The target is an Hpt domain-containing protein from Rhodobacterales.

Target sequence: MMNEQMIPGIGRIRARFLEMLPDRLNELEDFFAEMQEDSLDMEALDQSQGILHKIAGTAGTLGLQELGDMARTCENNIVGLMKNGTPDLEQVFIDLGRFFAIAEEALEDWPVAQAKYA

Starting nanobody, numbered sequentially along the chain: EVQLVESGGGLVQAGGSLRLSCAASGRDFKKHSPGWFRQAPGKERTFVARIMTIPGLTYYADSVKGRFTISRDNAKNTVYLQMNSLKPEDTAIYYCAALRRTRGSYRAEYWGQGTQVTVSS

Computed backbone of the complex, before any changes:
């Protein structure tokens, strides 16, 4: 739609972000499918931290602070795994699980939140 | 196309255990999050459990949490549901599903044929 032709608002930007979020979650899940500590896929890790970086930089300004904070934690964990081998992949999975739970909660609440800002 | 075949259903006494298996075949199964659903007689199909492609990341309905465990063996393309402390309320046809995340929920793109689980008191 022609977003610049409508009154811009945080609610519409938040709705667009939430519309795209499931695809980002699917991409993250796909990158980590079958990944194991003894066979890390560095390209998949790099792409995953990029997705999380964008979420971390955006979500807080849209009133999704917990999501953004958890995305930052997961991004930092992945960067550390790539550069230093720490934290290990098990810790990366634990924090990603929290991130997915927070993201799914935000998606579940979305129709009510969108109505409040529409 | 993904084909899903459930097995392991049967009759079991309350308090007992049963292990369901779901063998998957076909392309693109790795893109889906496997899950289990169940349908009691005359009721709607309801969510039981799902496992993400990321190891160790599982989700359960409140009614089965602590009693059921979903697991995955990627080498065998097989998903399991270990059911412990079974109750008569768990009696249902259990369906394996290949889930893909959609806006606001998970959608089952493929279903198995179902396997009957009957828990007698």
């Amino acid at each position: 739609m022609m977003n610049e032709q409508m009154i811009p608002g945080i609610g519409r930007i938040r709705a667009r972000f939430l519309e795209m979020l499931p695809d980002r979650l699917n991409e993250l899940e796909d990158f980590f499918a079958e990944m194991q500590e003894d066979s890390l896929d560095m390209e998949a890790l790099d792409q995953s931290q990029g997705i999380l970086h964008k979420i971390a930089g955006t979500a807080g300004t849209l009133g999704l602070q917990e999501l953004g904070d958890m995305a930052r934690t997961c991004e930092n964990n992945i960067v550390g795994l790539m550069k230093n081998g720490t934290p290990d992949l098990e810790q990366v999975f634990i924090d990603l699980g929290r991130f997915f739970a927070i993201a799914e909660e935000a998606l579940e609440d979305w129709p009510v939140a969108q109505a409040k800002y529409a | 196309e993904v084909q899903l075949v459930e097995s392991g259903g049967g009759l079991v006494q309350a308090g007992g255990s049963l292990r369901l298996s779901c063998a998957a075949s076909g392309r693109d199964f790795k893109k889906h999050s496997p899950g289990w659903f169940r349908q009691a007689p005359g009721k709607e199909r309801t969510f039981v459990a799902r496992i993400m492609t990321i190891p160790g990341l599982t989700y359960y309905a409140d009614s089965v949490k602590g009693r059921f465990t979903i697991s995955r063996d990627n080498a065998k393309n097989t998903v399991y549901l270990q059911m412990n402390s079974l109750k008569p309320e768990d009696t249902a046809i259990y369906y394996c599903a290949a889930l893909r995340r959609t806006r606001g929920s998970y959608r089952a793109e493929y279903w198995g044929q179902g396997t009957q689980v009957t828990v007698s008191s």

All structures and changes in binding described here came from computation, not experiment.

The first variant changed the binder's Ser33 to Arg and Tyr59 to Trp, and was a poorer predicted binder than the starting design. Ser33 in CDR1 had made no steady contact, while Tyr59 in CDR2 had only grazed the target's Ala101 and Glu104. Either larger side chain may have crowded the interface, but the variant could not be placed reliably enough to tell.

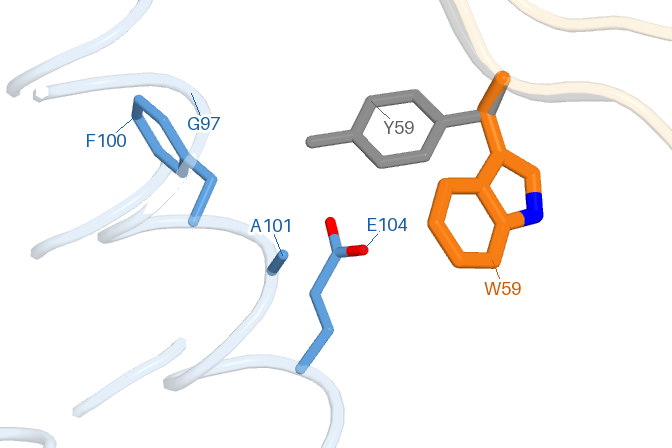
Tyr59 to Trp, overlaid on the earlier pose near target Ala101 and Glu104, with the old side chain gray, the new one orange and target residues blue. Only one of the repeated predictions is pictured each time, with dashes for its possible hydrogen bonds; the text counts only contacts that most of the models share.

Lys30 to Tyr with Met52 to Thr was predicted to be severely damaging. Lys30 had merely brushed the target's Glu34, whereas Met52 in CDR2 had rested against target Glu29 and Phe100. No dependable pose emerged. Short, polar threonine may have failed to replace that packing, though the two substitutions were not separated.

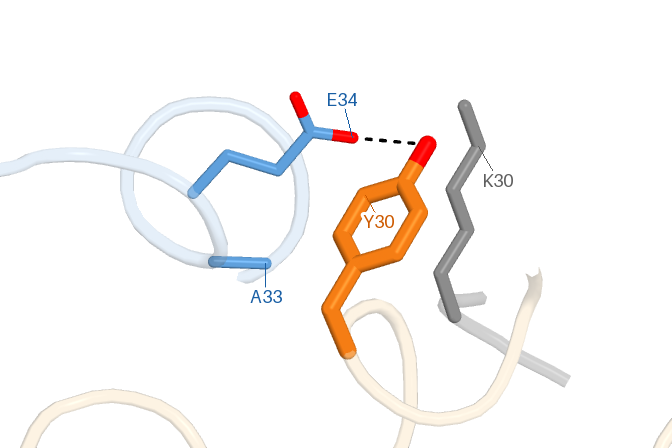
Lys30 to Tyr beside target Ala33 and Glu34.

With Ser33 to Met and Arg100 to Ile, the nanobody was less likely to bind, by the model. Arg100 in CDR3 had lain against the target's Asn26 and formed a salt bridge with its Asp30. Isoleucine offers nothing to such polar partners, a plausible cost, although the variant's placement was uncertain.

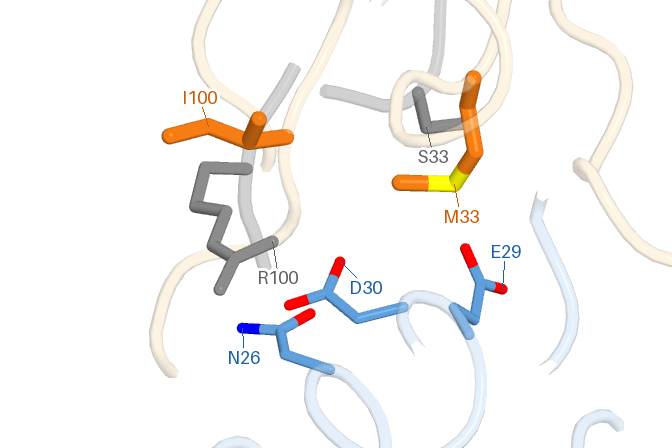
Arg100 to Ile and Ser33 to Met near target Asn26, Glu29 and Asp30.

Leu57 to Ile and Tyr59 to Phe, both in CDR2, were predicted to be tolerated. Light touches became closer packing, with Ile57 against the target's Leu96 and Gly97 and Phe59 against its Ala101 and Glu104. Elsewhere, binder Arg103 gained a salt bridge to target Asp23 while Arg100 lost its own. The rearrangement brought no net gain, and the starting design remained the best design so far.

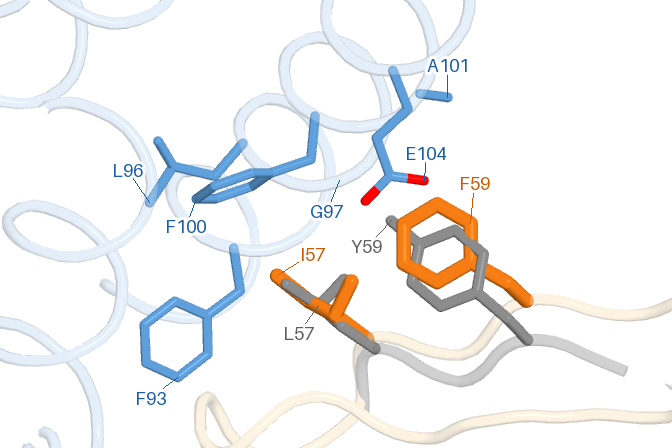
Leu57 to Ile and Tyr59 to Phe facing target Leu96, Gly97, Ala101 and Glu104.

Pro55 to Ile alone was inferior by the score. This CDR2 proline had sat against the target's Phe93, and without it the binder had no well-defined position. Since isoleucine is also hydrophobic, the proline's compact ring or its restraint of the backbone probably mattered.

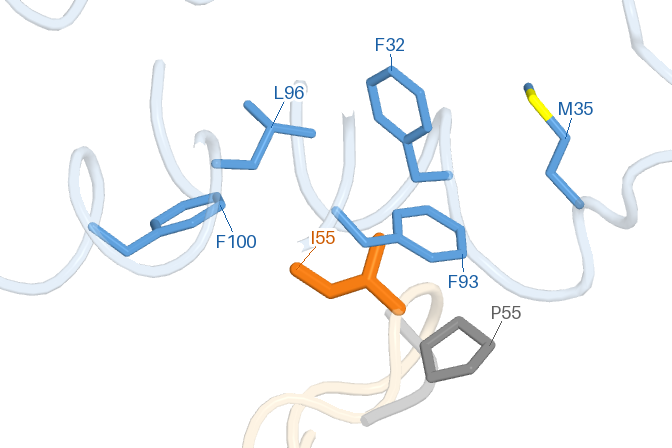
Pro55 to Ile, overlaid on the earlier pose near target Phe32, Met35 and Phe93.

Changing Lys30 to Gly and Ile54 to Ala gave a poorer predicted binder. Ile54 in CDR2 had nestled among the target's Glu29, Phe32, Phe93 and Phe100. Alanine would leave much of this largely aromatic patch uncovered, which seemed the likelier cause, but there was no trustworthy pose and Gly30 may have contributed.

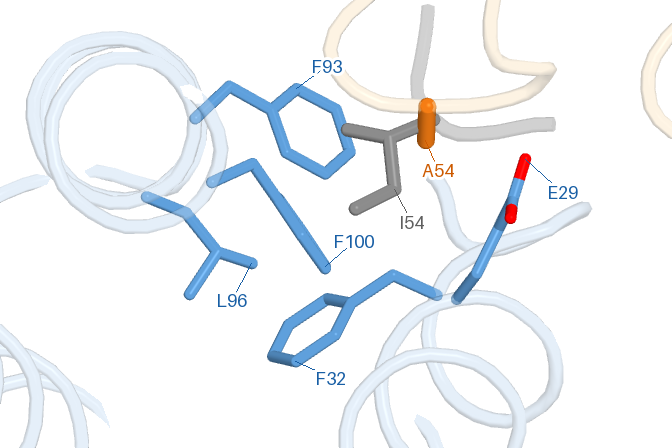
Ile54 to Ala among target Glu29, Phe32, Phe93 and Phe100.

Lys30 to Arg left the score essentially unchanged and was not kept. The lysine had skimmed the target's Glu34, and the arginine only skimmed Ala33 and Glu34, preserving a positive charge at the rim without adding a firm contact.

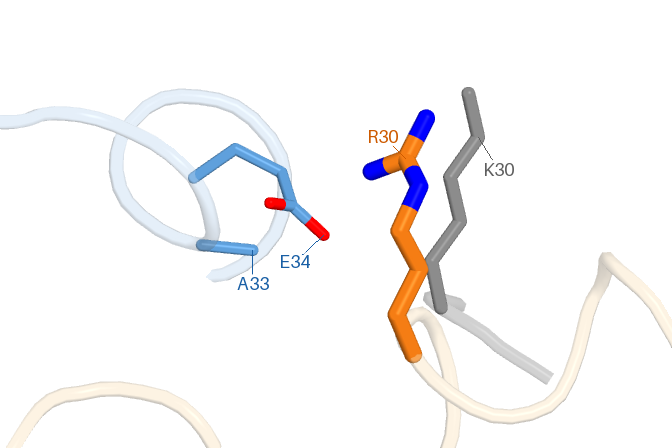
Lys30 to Arg beside target Ala33 and Glu34.

Pro55 to Ala together with Arg101 to Pro made binding far less likely, by the model. Arg101 in CDR3 had packed against the target's Pro22 and Leu25, hydrogen-bonded to Asn26 through both backbone and side chain, and formed salt bridges with Glu29 and Glu104. Proline has neither that reach nor a backbone NH, and alanine removed the ring that had met target Phe93. Both losses may have left the binder without a clear pose.

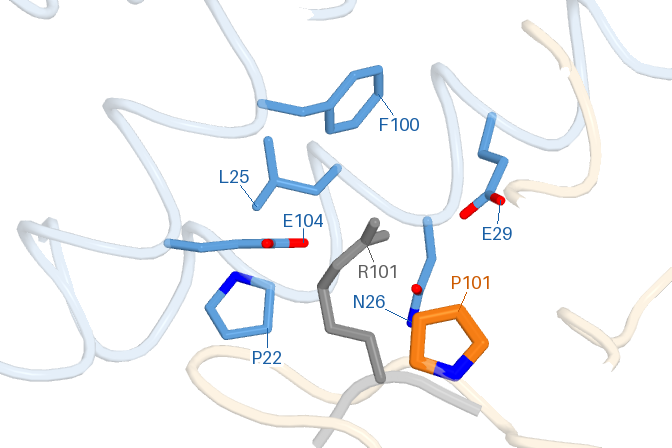
Arg101 to Pro, overlaid on the earlier pose near target Pro22, Leu25, Asn26, Glu29 and Glu104.

The variant carrying Arg100 to Leu and Arg101 to Ser was far inferior by the score and could not be positioned with confidence. Leucine could not pair with the target's Asp30, and serine was presumably too small to span the surface from its Pro22 to its Glu104.

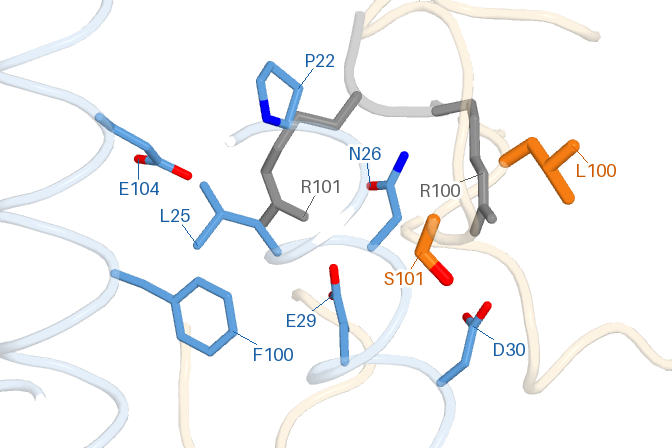
Arg101 to Ser and Arg100 to Leu, overlaid on the earlier pose near target Pro22, Asn26, Asp30 and Glu104.

Arg103 to His was predicted to be damaging. This CDR3 arginine had formed a salt bridge with the target's Glu19. Shorter and mostly uncharged, histidine may have been a weaker match for the acidic residues in that area, though the variant's own contacts remained unresolved.

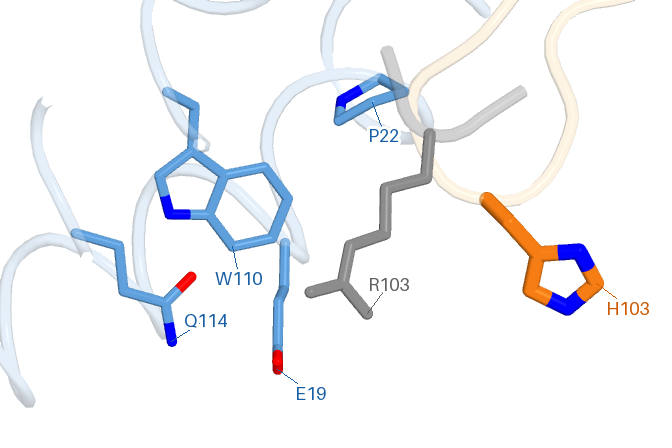
Arg103 to His, overlaid on the earlier pose near target Glu19 and Pro22.

Ser33 to Met with Gly104 to Arg made little predicted difference and was set aside. Met33 just reached the target's Glu29, and binder position 104 in CDR3 traded glancing contact with target Pro22 and Leu107 for equally slight contact with Ala113. Arg103 switched its salt bridge from target Glu19 to Asp23. That Met33 was accommodated here pointed to Ile100 as the problem in their earlier pairing.

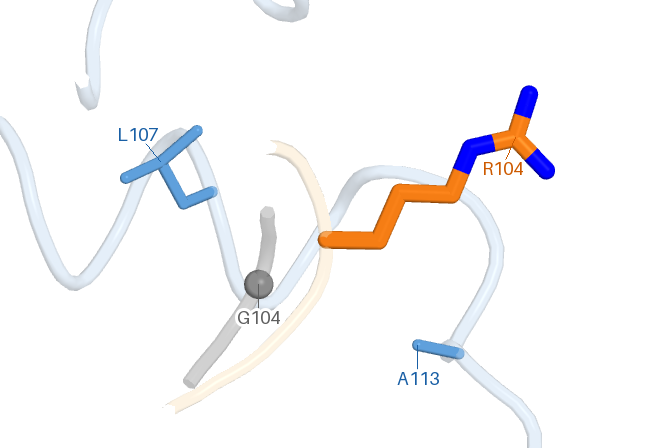
Gly104 to Arg near target Leu107 and Ala113.

Arg101 to Tyr and Arg107 to Glu produced a better predicted binder, which became the best design so far. Tyr101 gave up the arginine's salt bridges but kept the packing on target Pro22 and Leu25 and the backbone hydrogen bond to Asn26. It also packed against Asn26, Phe100 and Glu104, and hydrogen-bonded to Glu104. An aromatic ring with a polar tip seemed to suit this mixed surface, suggesting that filling it mattered more than charge.

Binder Ser33 and Thr53 gained hydrogen bonds to target Glu29, while Arg103 lost its bridge to Glu19 and Tyr106 its bond to Glu104. Binder position 107 made no steady contact before or after, but an indirect contribution could not be excluded.

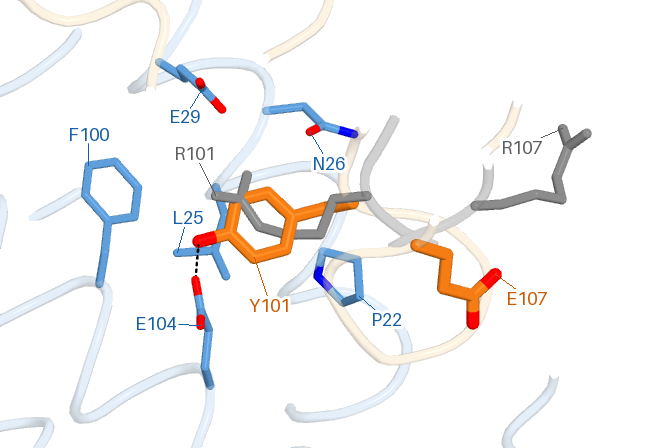
Arg101 to Tyr and Arg107 to Glu, with target Pro22, Leu25, Asn26, Phe100 and Glu104.

On this new background, Arg100 to Tyr with Gly104 to Pro gave a much poorer predicted binder. Tyrosine could not reproduce the salt bridge to the target's Asp30, and proline may have distorted CDR3 where glycine had lain near target Pro22 and Leu107. No credible pose was available to distinguish these effects.

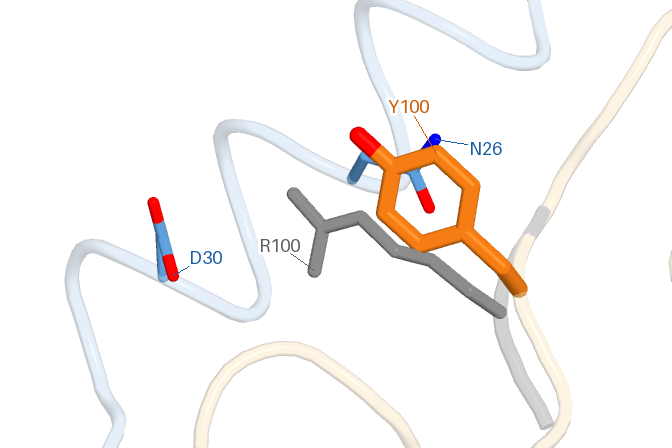
Arg100 to Tyr near target Asn26 and Asp30.

Lys30 to Arg, now alongside Tyr101, again scored about level with the best design so far and was not retained. This time a faint contact with the target's Glu34 became a salt bridge, and binder Thr53 gained a hydrogen bond to the backbone of target Glu29. A charge pair at the rim may have earned little because water competes for both partners.

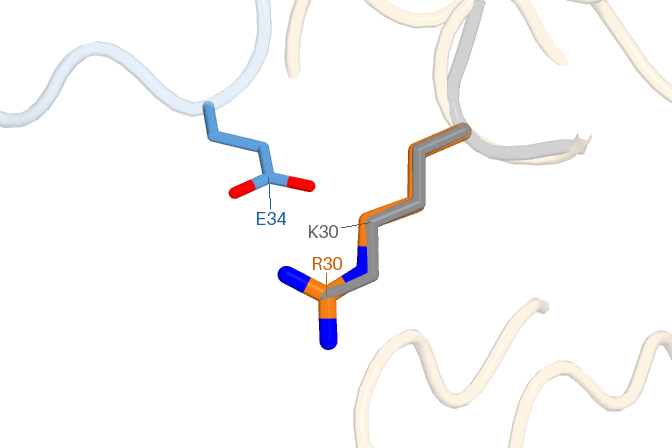
Lys30 to Arg beside target Glu34.

The model rated Ile54 to Phe with Pro55 to Lys as far less likely to bind. Both original residues had packed against the target's aromatic patch around Phe93. Phenylalanine may have been too bulky there, and lysine would bring a charge to a hydrophobic surface, but the binder's placement was too uncertain to confirm either idea.

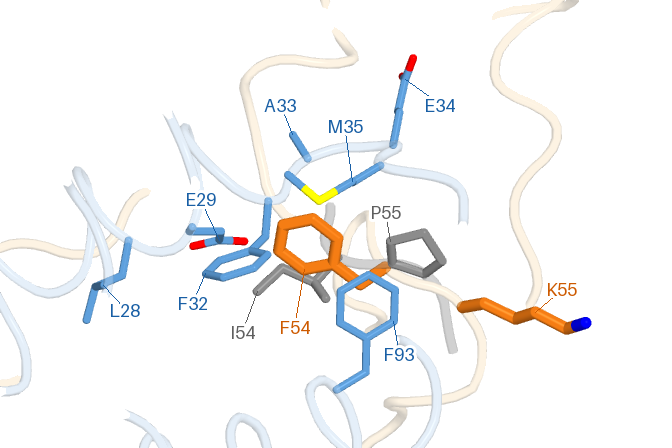
Ile54 to Phe and Pro55 to Lys, overlaid on the earlier pose near target Glu29, Phe32 and Phe93.

Ser105 to Gly was predicted to be advantageous and was carried forward. This CDR3 serine had lightly touched the target's Leu107 and Glu108, and the glycine touched only Leu107. The contacts did not explain the gain, though glycine may have let the loop adopt a less strained shape.

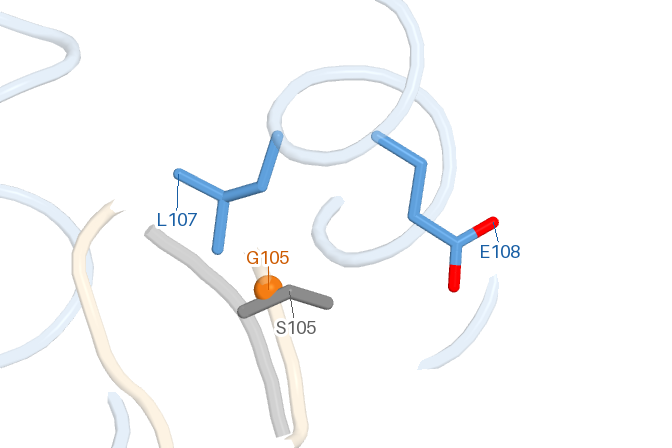
Ser105 to Gly near target Leu107 and Glu108.

Lys31 to Arg with Thr102 to Gly was superior by the score, and both joined the best design so far. Binder position 31 in CDR1 stayed in marginal contact with the target's Asp30, as did position 102 in CDR3 with target Pro22 and Leu107. Loop flexibility might again have helped, but the contacts showed no cause and neither substitution was tested alone.

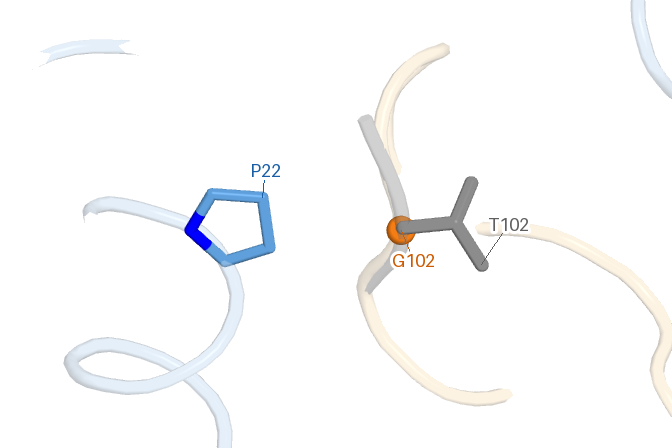
Thr102 to Gly near target Pro22.

Combining Arg100 to Tyr with Gly104 to Asn was predicted to be damaging. Tyr100 lost the salt bridge to the target's Asp30 and retained only a slight touch on Asn26. Asn104 packed against target Val112, where the glycine had just grazed Glu108, but this apparently did not compensate.

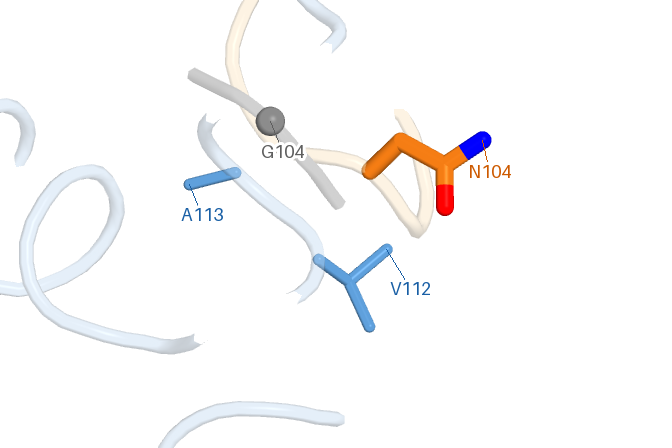
Gly104 to Asn near target Val112 and Ala113.

The best design overall carried Lys31 to Arg, Arg101 to Tyr, Thr102 to Gly, Ser105 to Gly and Arg107 to Glu. It was a far better predicted binder than the start, with a confidently modelled interface.

Final sequence: EVQLVESGGGLVQAGGSLRLSCAASGRDFKRHSPGWFRQAPGKERTFVARIMTIPGLTYYADSVKGRFTISRDNAKNTVYLQMNSLKPEDTAIYYCAALRYGRGGYEAEYWGQGTQVTVSS

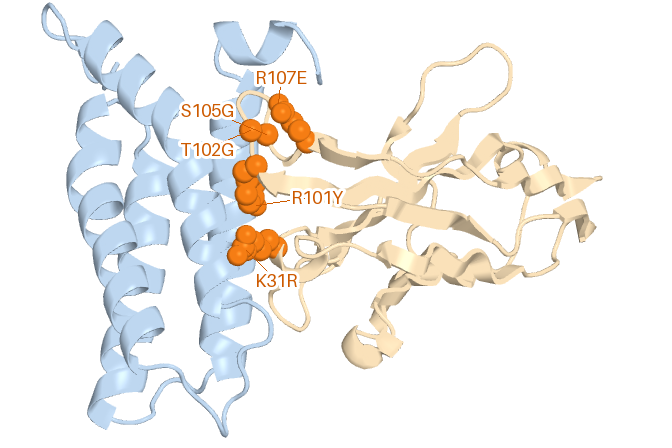
The final complex, with the target pale blue, the binder pale orange and side chains that differ from the start as orange spheres.

For this target, the predictions favored two packing anchors. In CDR2, medium-sized hydrophobic Met52 and Ile54 and compact Pro55 covered the patch formed by target Phe32, Phe93 and Phe100. In CDR3, position 101 called for a large side chain able to both pack and hydrogen-bond, with tyrosine spanning target Pro22, Leu25, Asn26, Phe100 and Glu104 in the best design.

Around these anchors, the model favored positive or hydrogen-bonding partners for the target's acids: binder Arg100 for Asp30, Arg50 for Glu104, and Ser33, Thr53 and Tyr106 for Glu29. Arg103 was preferred over histidine even though its salt bridge came and went. Glycine was favored at binder position 105 and, less certainly, at 102.

The predictions argued against shrinking the anchors, adding bulk or charge at binder positions 54 and 55, putting proline at 101 or 104, and replacing Arg100 with an uncharged residue, although most of that evidence came from paired substitutions. Extra contacts at the rim, from binder positions 30, 57 and 59, brought no predicted benefit.